Biochemist: The target is N-(5'-phosphoribosyl)anthranilate isomerase from Sphingobacteriaceae: MILKVCGMREPDNIRELVELQPDYIGFIFYPHSSRFAGKLDLTTIGQIPAHVKKTGVFVDEAMDTMADEVIQYNLDAIQLHGSESPEFCRSFKKFLHNMQTEKHVELIKAFGIHEGFDFTALDAYEDFVDYFLFDTSTAGHGGSGQTFDWNILQHYHGTKQYFLSGGLSPDNIDAVRSLKDVRLHGLDLNSKYEHEPALKDIDKIRETFDKIRALRIKK

The starting minibinder is: ESLLARLLRRNQALLREFFREVRERRERLAAQREDADPADQAFLKAFNADNFQDRVQPLMREFFRERR

The predicted pose of the binder on its target:
């Protein structure tokens, strides 16, 4: 099970999270978010181990602006959390490939899931992104801090692997372990693991990491 | 620090200069409704087209060639 923690900002908070060995760490570069990363401390970012994938999160941002952040922070992944079209994803994938010949920069396309969501809309993205991310739908961009009904995922008939996001917490994480879907790639932890926006509660995150990793040990 | 690592950092600095040029053209276009420069419009259209590779890559090469 891949573990992702999103919405990081503060240098000491980042360093403490890295000690838990997440697979992905996320930074939100959408200025209207309460979790907006702003200008990250380059020394702190440069000290993140190579096996921790640095993810930039954007909402309807220009390709050149996102590519600039990839270079500045040596990002390993871009999460597109707006209304980006399949054609935008196609063009951006090609742009990133030409810009970063030494490593693959992953593309993650996020969707707000709600009752009645049309999963066939995802078919056009399949060839242009590495993963989907399924988040709880809200009126704005980003999560509401609540989960969506995961039974809705029975209507997802595609094969692309996805991150499960939106309202994950120590109280509901055991139910995620019971979700028998081979397409579930990882868990995205954010708002329910905070002391305040963009300041993560490391003890809560450790608790969830220990629960998920205990399943690996029993095998 | 190796020579290769220094050359890669130099290339990244040049790429960031190119991205700054793209942003500046975008800002000029947004500010100049009736007086918009057709060259800025054509340049920016390349970043949003499916044929990005065929149109933008020559622009990047020319920009970097001028930065000796």
């Amino acid at each position: 099970m891949i573990l992702k923690v999103c919405g990081m900002r503060e240098p000491d908070n980042i360093r403490e999270l890295v000690e838990l060995q997440p697979d992905y760490i996320g930074f939100i570069f959408y200025p209207h978010s309460s979790r907006f990363a702003g200008k990250l401390d380059l020394t702190t970012i440069g000290q993140i181990p190579a096996h921790v994938k640095k993810t930039g999160v954007f909402v309807d941002e220009a390709m050149d602006t996102m590519a600039d952040e990839v270079i500045q922070y040596n990002l390993d992944a871009i999460q597109l959390h707006g209304s980006e079209s399949p054609e935008f994803c196609r063009s951006f994938k090609k742009f990133l490939h030409n810009m970063q010949t030494e490593k693959h920069v992953e593309l993650i396309k996020a969707f707000g899931i709600h009752e009645g969501f049309d999963f066939t809309a995802l078919d056009a993205y399949e060839d242009f992104v590495d993963y989907f991310l399924f988040d709880t739908s809200t009126a704005g961009h980003g999560g509401s801090g609540q989960t969506f009904d995961w039974n809705i995922l029975q209507h997802y008939h595609g094969t692309k692997q996805y991150f499960l996001s939106g309202g994950l917490s120590p109280d509901n994480i055991d139910a995620v372990r019971s979700l028998k879907d081979v397409r579930l790639h990882g868990l995205d932890l954010n708002s329910k693991y905070e002391h305040e926006p963009a300041l993560k509660d490391i003890d809560k995150i450790r608790e969830t990491f220990d629960k998920i990793r205990a399943l690996r040990i029993k095998k | 620090e190796s020579l290769l690592a220094r050359l890669l950092r130099r290339n990244q600095a040049l790429l960031r200069e190119f991205f700054r040029e793209v942003r500046e053209r975008r800002e000029r276009l947004a500010a100049q409704r009736e007086d918009a420069d057709p060259a800025d419009q054509a340049f920016l259209k390349a970043f949003n087209a499916d044929n990005f590779q065929d149109r933008v890559q020559p622009l990047m090469r020319e920009f970097f060639r001028e930065r000796r």

Structural biologist: All structures and binding effects here are predictions; none are measured.

Biochemist: The first mutant changes F to I at position 52 and Q to Y at position 53, in binder helix 4. Neither has known partners, since the starting design has no reliable placement. True or false: predicted binding changes very little.

Structural biologist: True. This mutant cannot be placed reliably either, so the starting design remains the current lead.

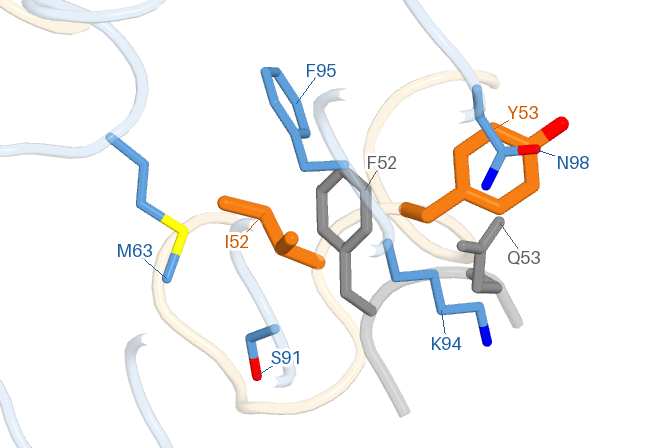
F to I at position 52 and Q to Y at position 53 (old side chains gray, new orange), with target M63, K94 and F95 (blue). Here and below, any dashes link polar atoms that lie close in one sampled model; the discussion ignores those that don't recur across predictions.

Biochemist: Next come L to Y at position 8, Q to R at position 12 and Q to I at position 53, in helices 1, 2 and 4. Where does this mutant land relative to the current lead?

Structural biologist: Far above it in predicted binding, and it takes over. Binder Y8 rests against target I71, M99 and Q100 and hydrogen-bonds to N74. Binder R12 meets target I71, and binder I53 meets target N98. Covering exposed hydrophobic side chains probably helps, but no single mutation can be credited.

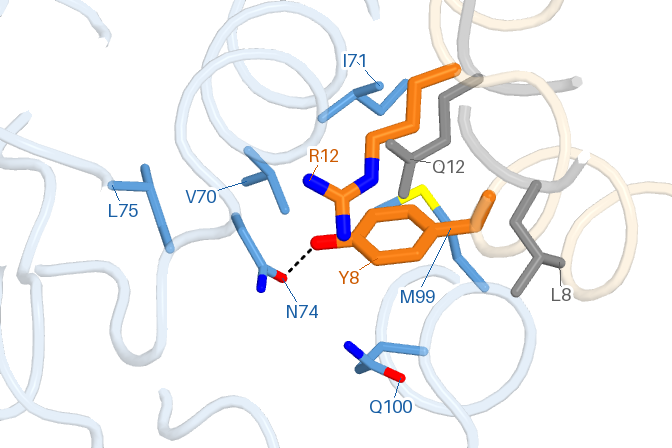
L to Y at position 8 and Q to R at position 12, with target I71, N74, M99 and Q100.

Biochemist: Binder F52 lies against target M63 and F95. True or false: F to R at position 52 would cost some binding.

Structural biologist: True, and the predicted loss is large, with no dependable binding arrangement. A charged group likely suits this hydrophobic patch poorly. F52 stays.

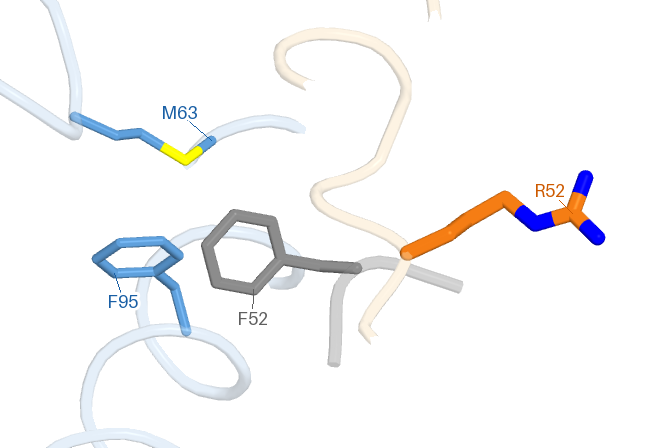
F to R at position 52, with target M63 and F95.

Biochemist: In binder helix 2, R12 touches target I71, F19 covers target D64, A67, I71 and F95, and R23 has a backbone hydrogen bond with target D64. After R to G at position 12, F to L at position 19 and R to F at position 23, does binding go down?

Structural biologist: Yes, predicted binding falls sharply, placement becomes uncertain, and the mutant is dropped. Glycine may loosen the helix, leucine covers less surface, and phenylalanine removes a charge, but these effects cannot be separated.

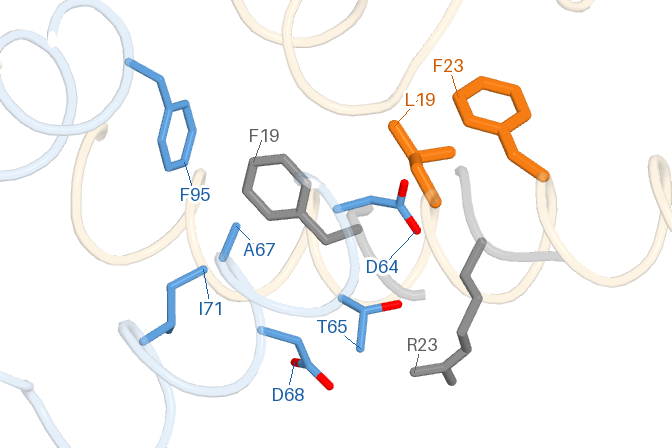
F to L at position 19 and R to F at position 23, with target D64, A67, I71 and F95.

Biochemist: Binder L4, in helix 1, contacts target F95, N98 and M99. Would you expect L to V at position 4 to help engagement?

Structural biologist: Yes, it is predicted to help, and it is kept. Valine retains those partners, while binder A49 and D50 gain backbone hydrogen bonds to target S91, and binder I53 reaches target K94. The smaller side chain may let the binder settle closer.

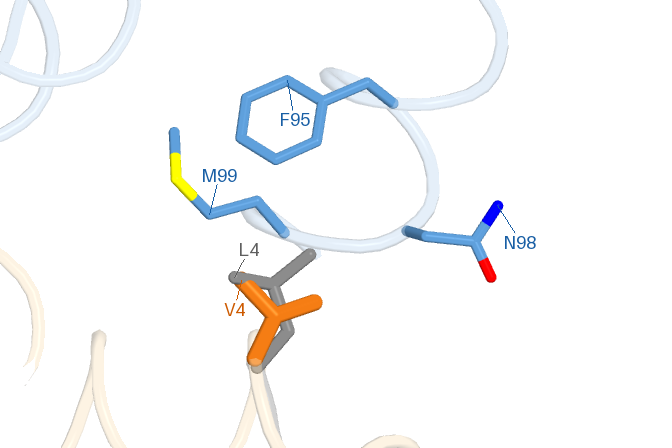
L to V at position 4, with target F95, N98 and M99.

Biochemist: Binder R23 now only grazes target D64 and T65. Assess whether R to A at position 23 damages binding.

Structural biologist: It does; modelled binding suffers badly, so R23 stays. Alanine makes a backbone hydrogen bond to target D64, and binder F19 gains target D68, but hydrogen bonds to target N74 and S91 vanish. Arginine's charge may help orient the binder over this acidic stretch, even with little direct contact.

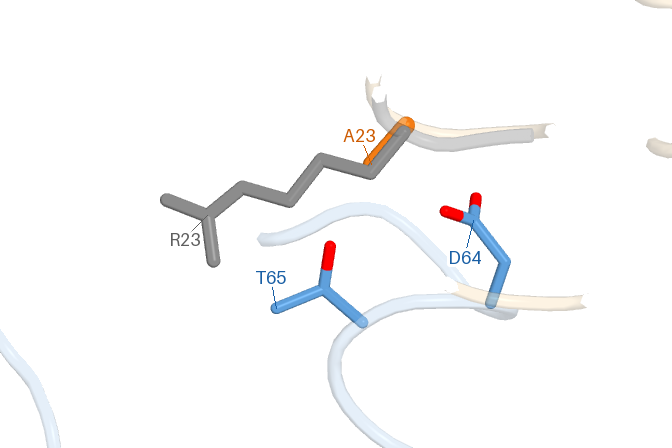
R to A at position 23, with target D64 and T65.

Biochemist: Take A to V at position 5, R to E at position 23 and F to M at position 52. Binder A5 touches target M99, R23 skims target D64 and T65, and F52 contacts target M63, F95 and, through a backbone hydrogen bond, S91. True or false: binding changes very little.

Structural biologist: False; predicted binding deteriorates greatly, leaving no trustworthy placement, and none is kept. Glutamate may repel target D64, and methionine lacks the flat aromatic face, though any of the three could contribute.

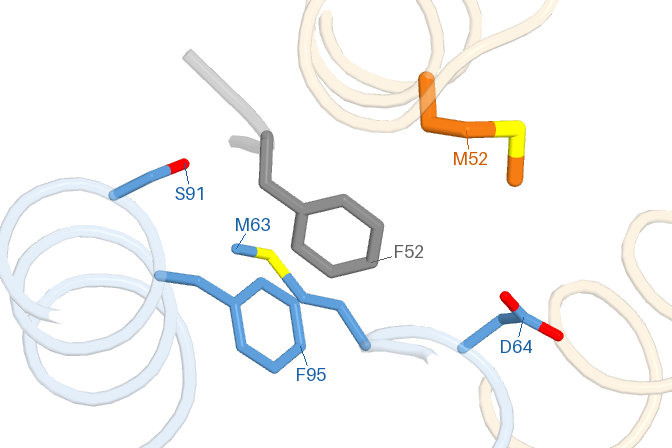
F to M at position 52, with target M63, D64, S91 and F95.

Biochemist: Binder F47, in helix 3, has no lasting target contact. Where does F to V at position 47 land relative to the current lead?

Structural biologist: Above it in the predictions, so it carries forward. Valine also stays clear of the target, while binder R20 gains a salt bridge to target D68. Any effect is presumably indirect.

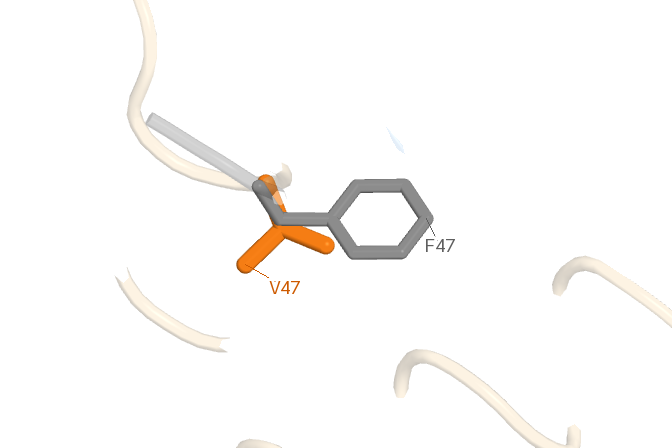
F to V at position 47, with no target residue close enough to draw.

Biochemist: Binder D54, in helix 4, forms a salt bridge with target K94. True or false: D to E at position 54 would cost some binding.

Structural biologist: True, computed binding is lower, so D54 stays. The bridge survives and binder F19 gains target D68 and M99, but binder Y8 loses its hydrogen bond to target N74. The longer side chain may shift the binder despite conserving charge.

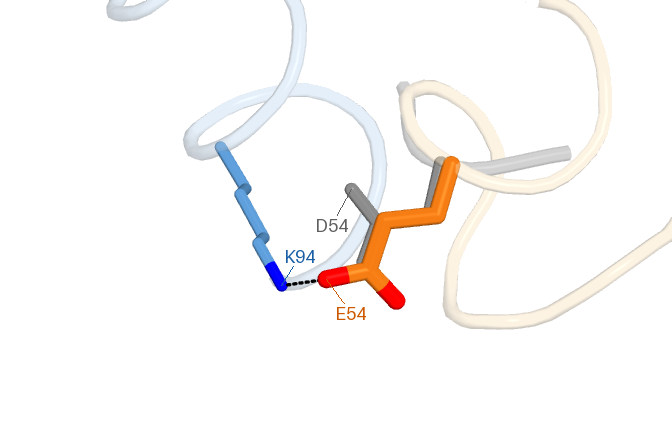
D to E at position 54, with target K94.

Biochemist: Binder R23 now touches target T65, loop residue D50 has a backbone hydrogen bond with target S91, and I53 lies against target K94, F95 and N98. After R to M at position 23, D to L at position 50 and I to Q at position 53, does binding go down?

Structural biologist: Yes, steeply in the predictions, with no reliable docked position, so the current lead stands. Removing two charges and making a hydrophobic contact polar could each hurt.

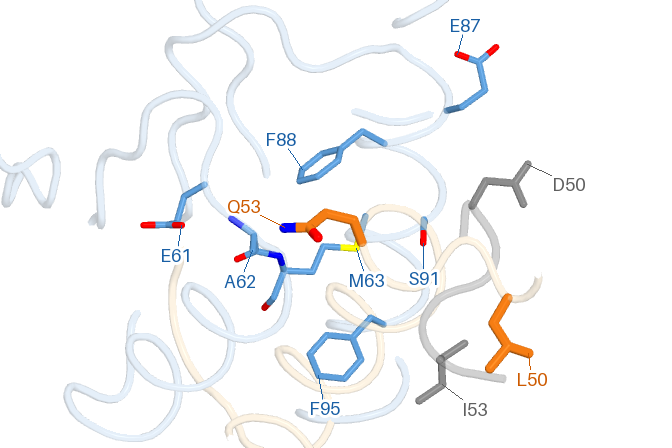
D to L at position 50 and I to Q at position 53, with target M63, E87, S91 and F95.

Biochemist: Binder E21, in helix 2, makes no consistent target contact. Would you expect E to A at position 21 to help?

Structural biologist: Yes, predicted binding improves, and alanine is kept. It gains no contacts that explain this. Perhaps it steadies the helix or removes unfavorable negative charge near an acidic target surface.

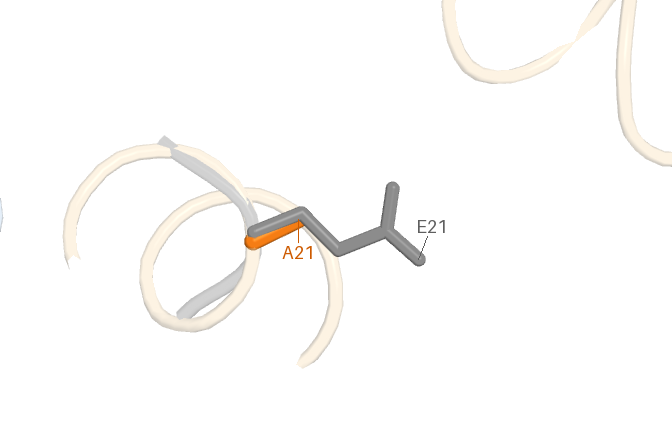
E to A at position 21, with no target residue close enough to draw.

Biochemist: Binder R20 now just brushes target D68, and R23 rests on target T65. Assess whether R to N at position 20 with R to Y at position 23 damages binding.

Structural biologist: It does; predicted binding suffers greatly, placement is uncertain, and both are discarded. Losing R23 could suffice, given the alanine result, but position 20 is not isolated.

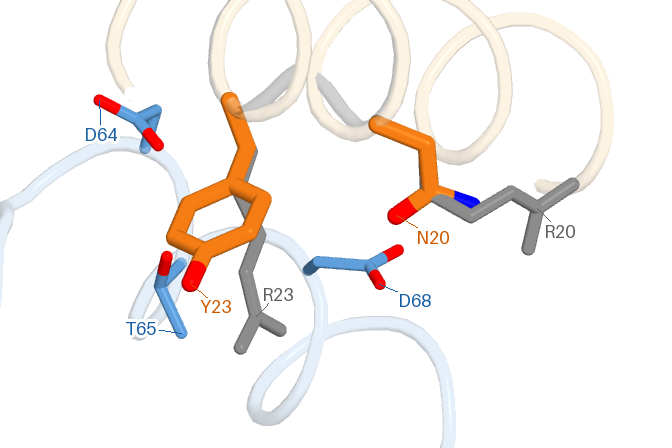
R to N at position 20 and R to Y at position 23, with target D64, T65 and D68.

Biochemist: Binder R26, in helix 2, touches target A62, salt-bridges to D64 and hydrogen-bonds to T65. True or false: R to K at position 26 changes binding very little.

Structural biologist: False; modelled binding deteriorates sharply, so R26 stays. Lysine keeps only the salt bridge. Binder R23 loses target T65, A49 loses target S91, and D50 trades its bridge with target R90 for a place near the like-charged target E87. Arginine's branched guanidinium group probably secures a geometry that charge alone cannot.

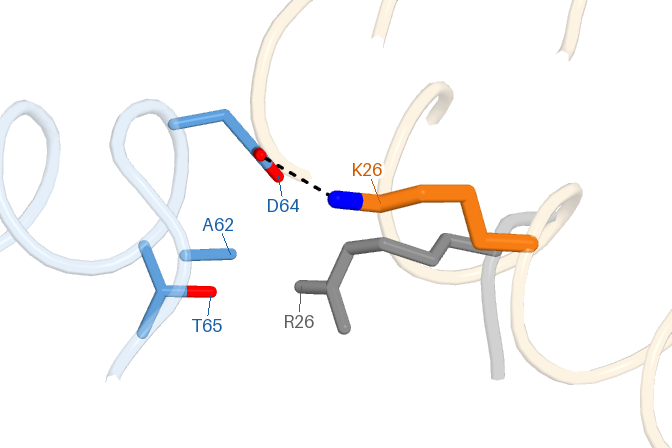
R to K at position 26, with target A62, D64 and T65.

Biochemist: Binder Y8 contacts target I71, M99 and Q100, now hydrogen-bonding to Q100, and R26 holds the same partners. Where does Y to F at position 8 with R to Q at position 26 land?

Structural biologist: Far below the current lead in predicted binding, without a dependable placement, and it is dropped. Phenylalanine lacks the hydroxyl and glutamine the charge. The lysine result makes position 26 a suspect, without clearing position 8.

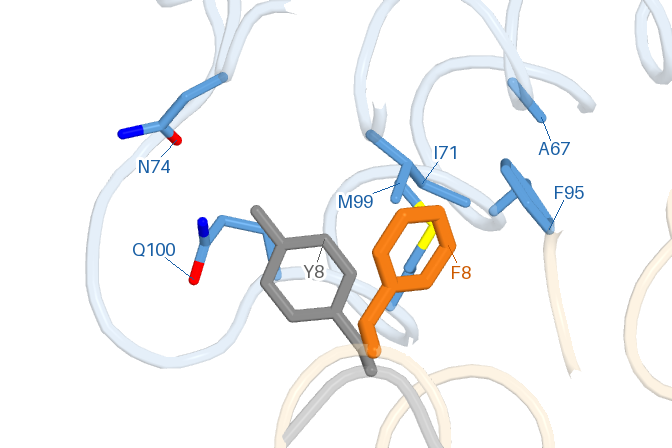
Y to F at position 8, with target I71, N74, M99 and Q100.

Biochemist: Binder R20 lightly touches target D68, and loop residue A49 has a backbone hydrogen bond with target S91. True or false: R to Q at position 20 with A to G at position 49 would cost some binding.

Structural biologist: False; predicted binding rises, and both are kept. Binder Q20 lies against target D68 and hydrogen-bonds to it, while G49 only skims target M63 and S91. Binder D50 loses its backbone bond to target S91, but binder N51 gains one and also hydrogen-bonds to target K94. Glutamine may fit better and glycine may let the loop rearrange; their shares are unknown.

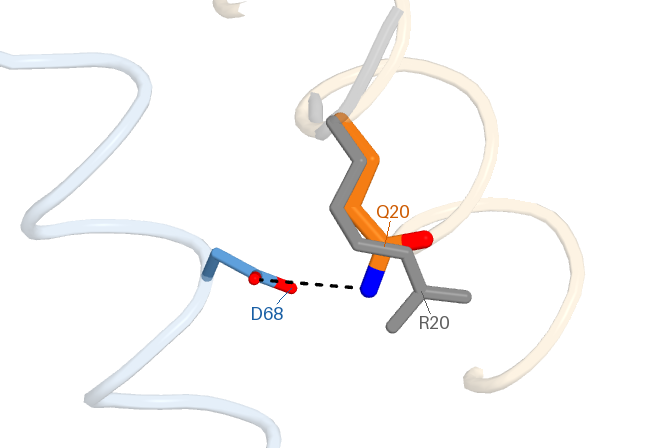
R to Q at position 20, with target D68.

Biochemist: Which design comes out best overall?

Structural biologist: That mutant, predicted to bind far better than the start: ESLVARLYRRNRALLREFFQAVRERRERLAAQREDADPADQAFLKAVNGDNFIDRVQPLMREFFRERR

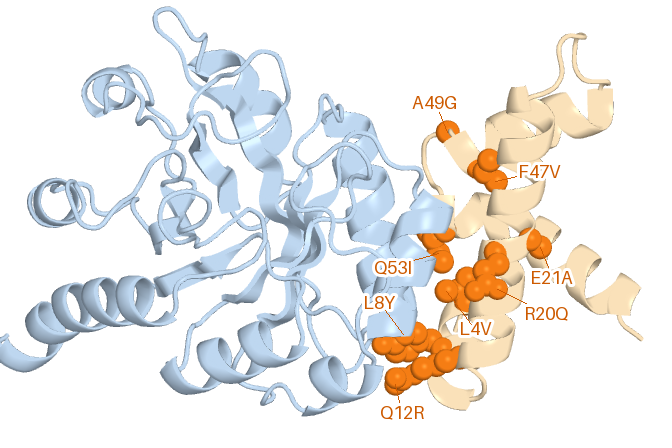
The final complex, with the target pale blue, the binder pale orange and side chains that differ from the start as orange spheres.

Biochemist: What does this target want from a binder?

Structural biologist: The predictions favor hydrophobic cover for target M63, I71, F95 and M99: aromatic binder residues Y8, F19 and F52, supported by aliphatic V4, L15 and I53 and the long side chain of R12.

Around that patch, they favor complementary polar groups. Binder arginines 16, 23 and 26 and the amide of Q20 face the target's acidic stretch around D64 and D68. Binder D50 and D54 pair with target R90 and K94, while backbone hydrogen bonds hold target S91. Some roles, including those of binder L15 and R16, rest on modelled contacts alone.

Away from the interface, smaller residues at binder positions 21 and 47 are favored. The predictions argue against putting a charge at position 52, giving up R23, or assuming that lysine can stand in for R26 or glutamate for D54.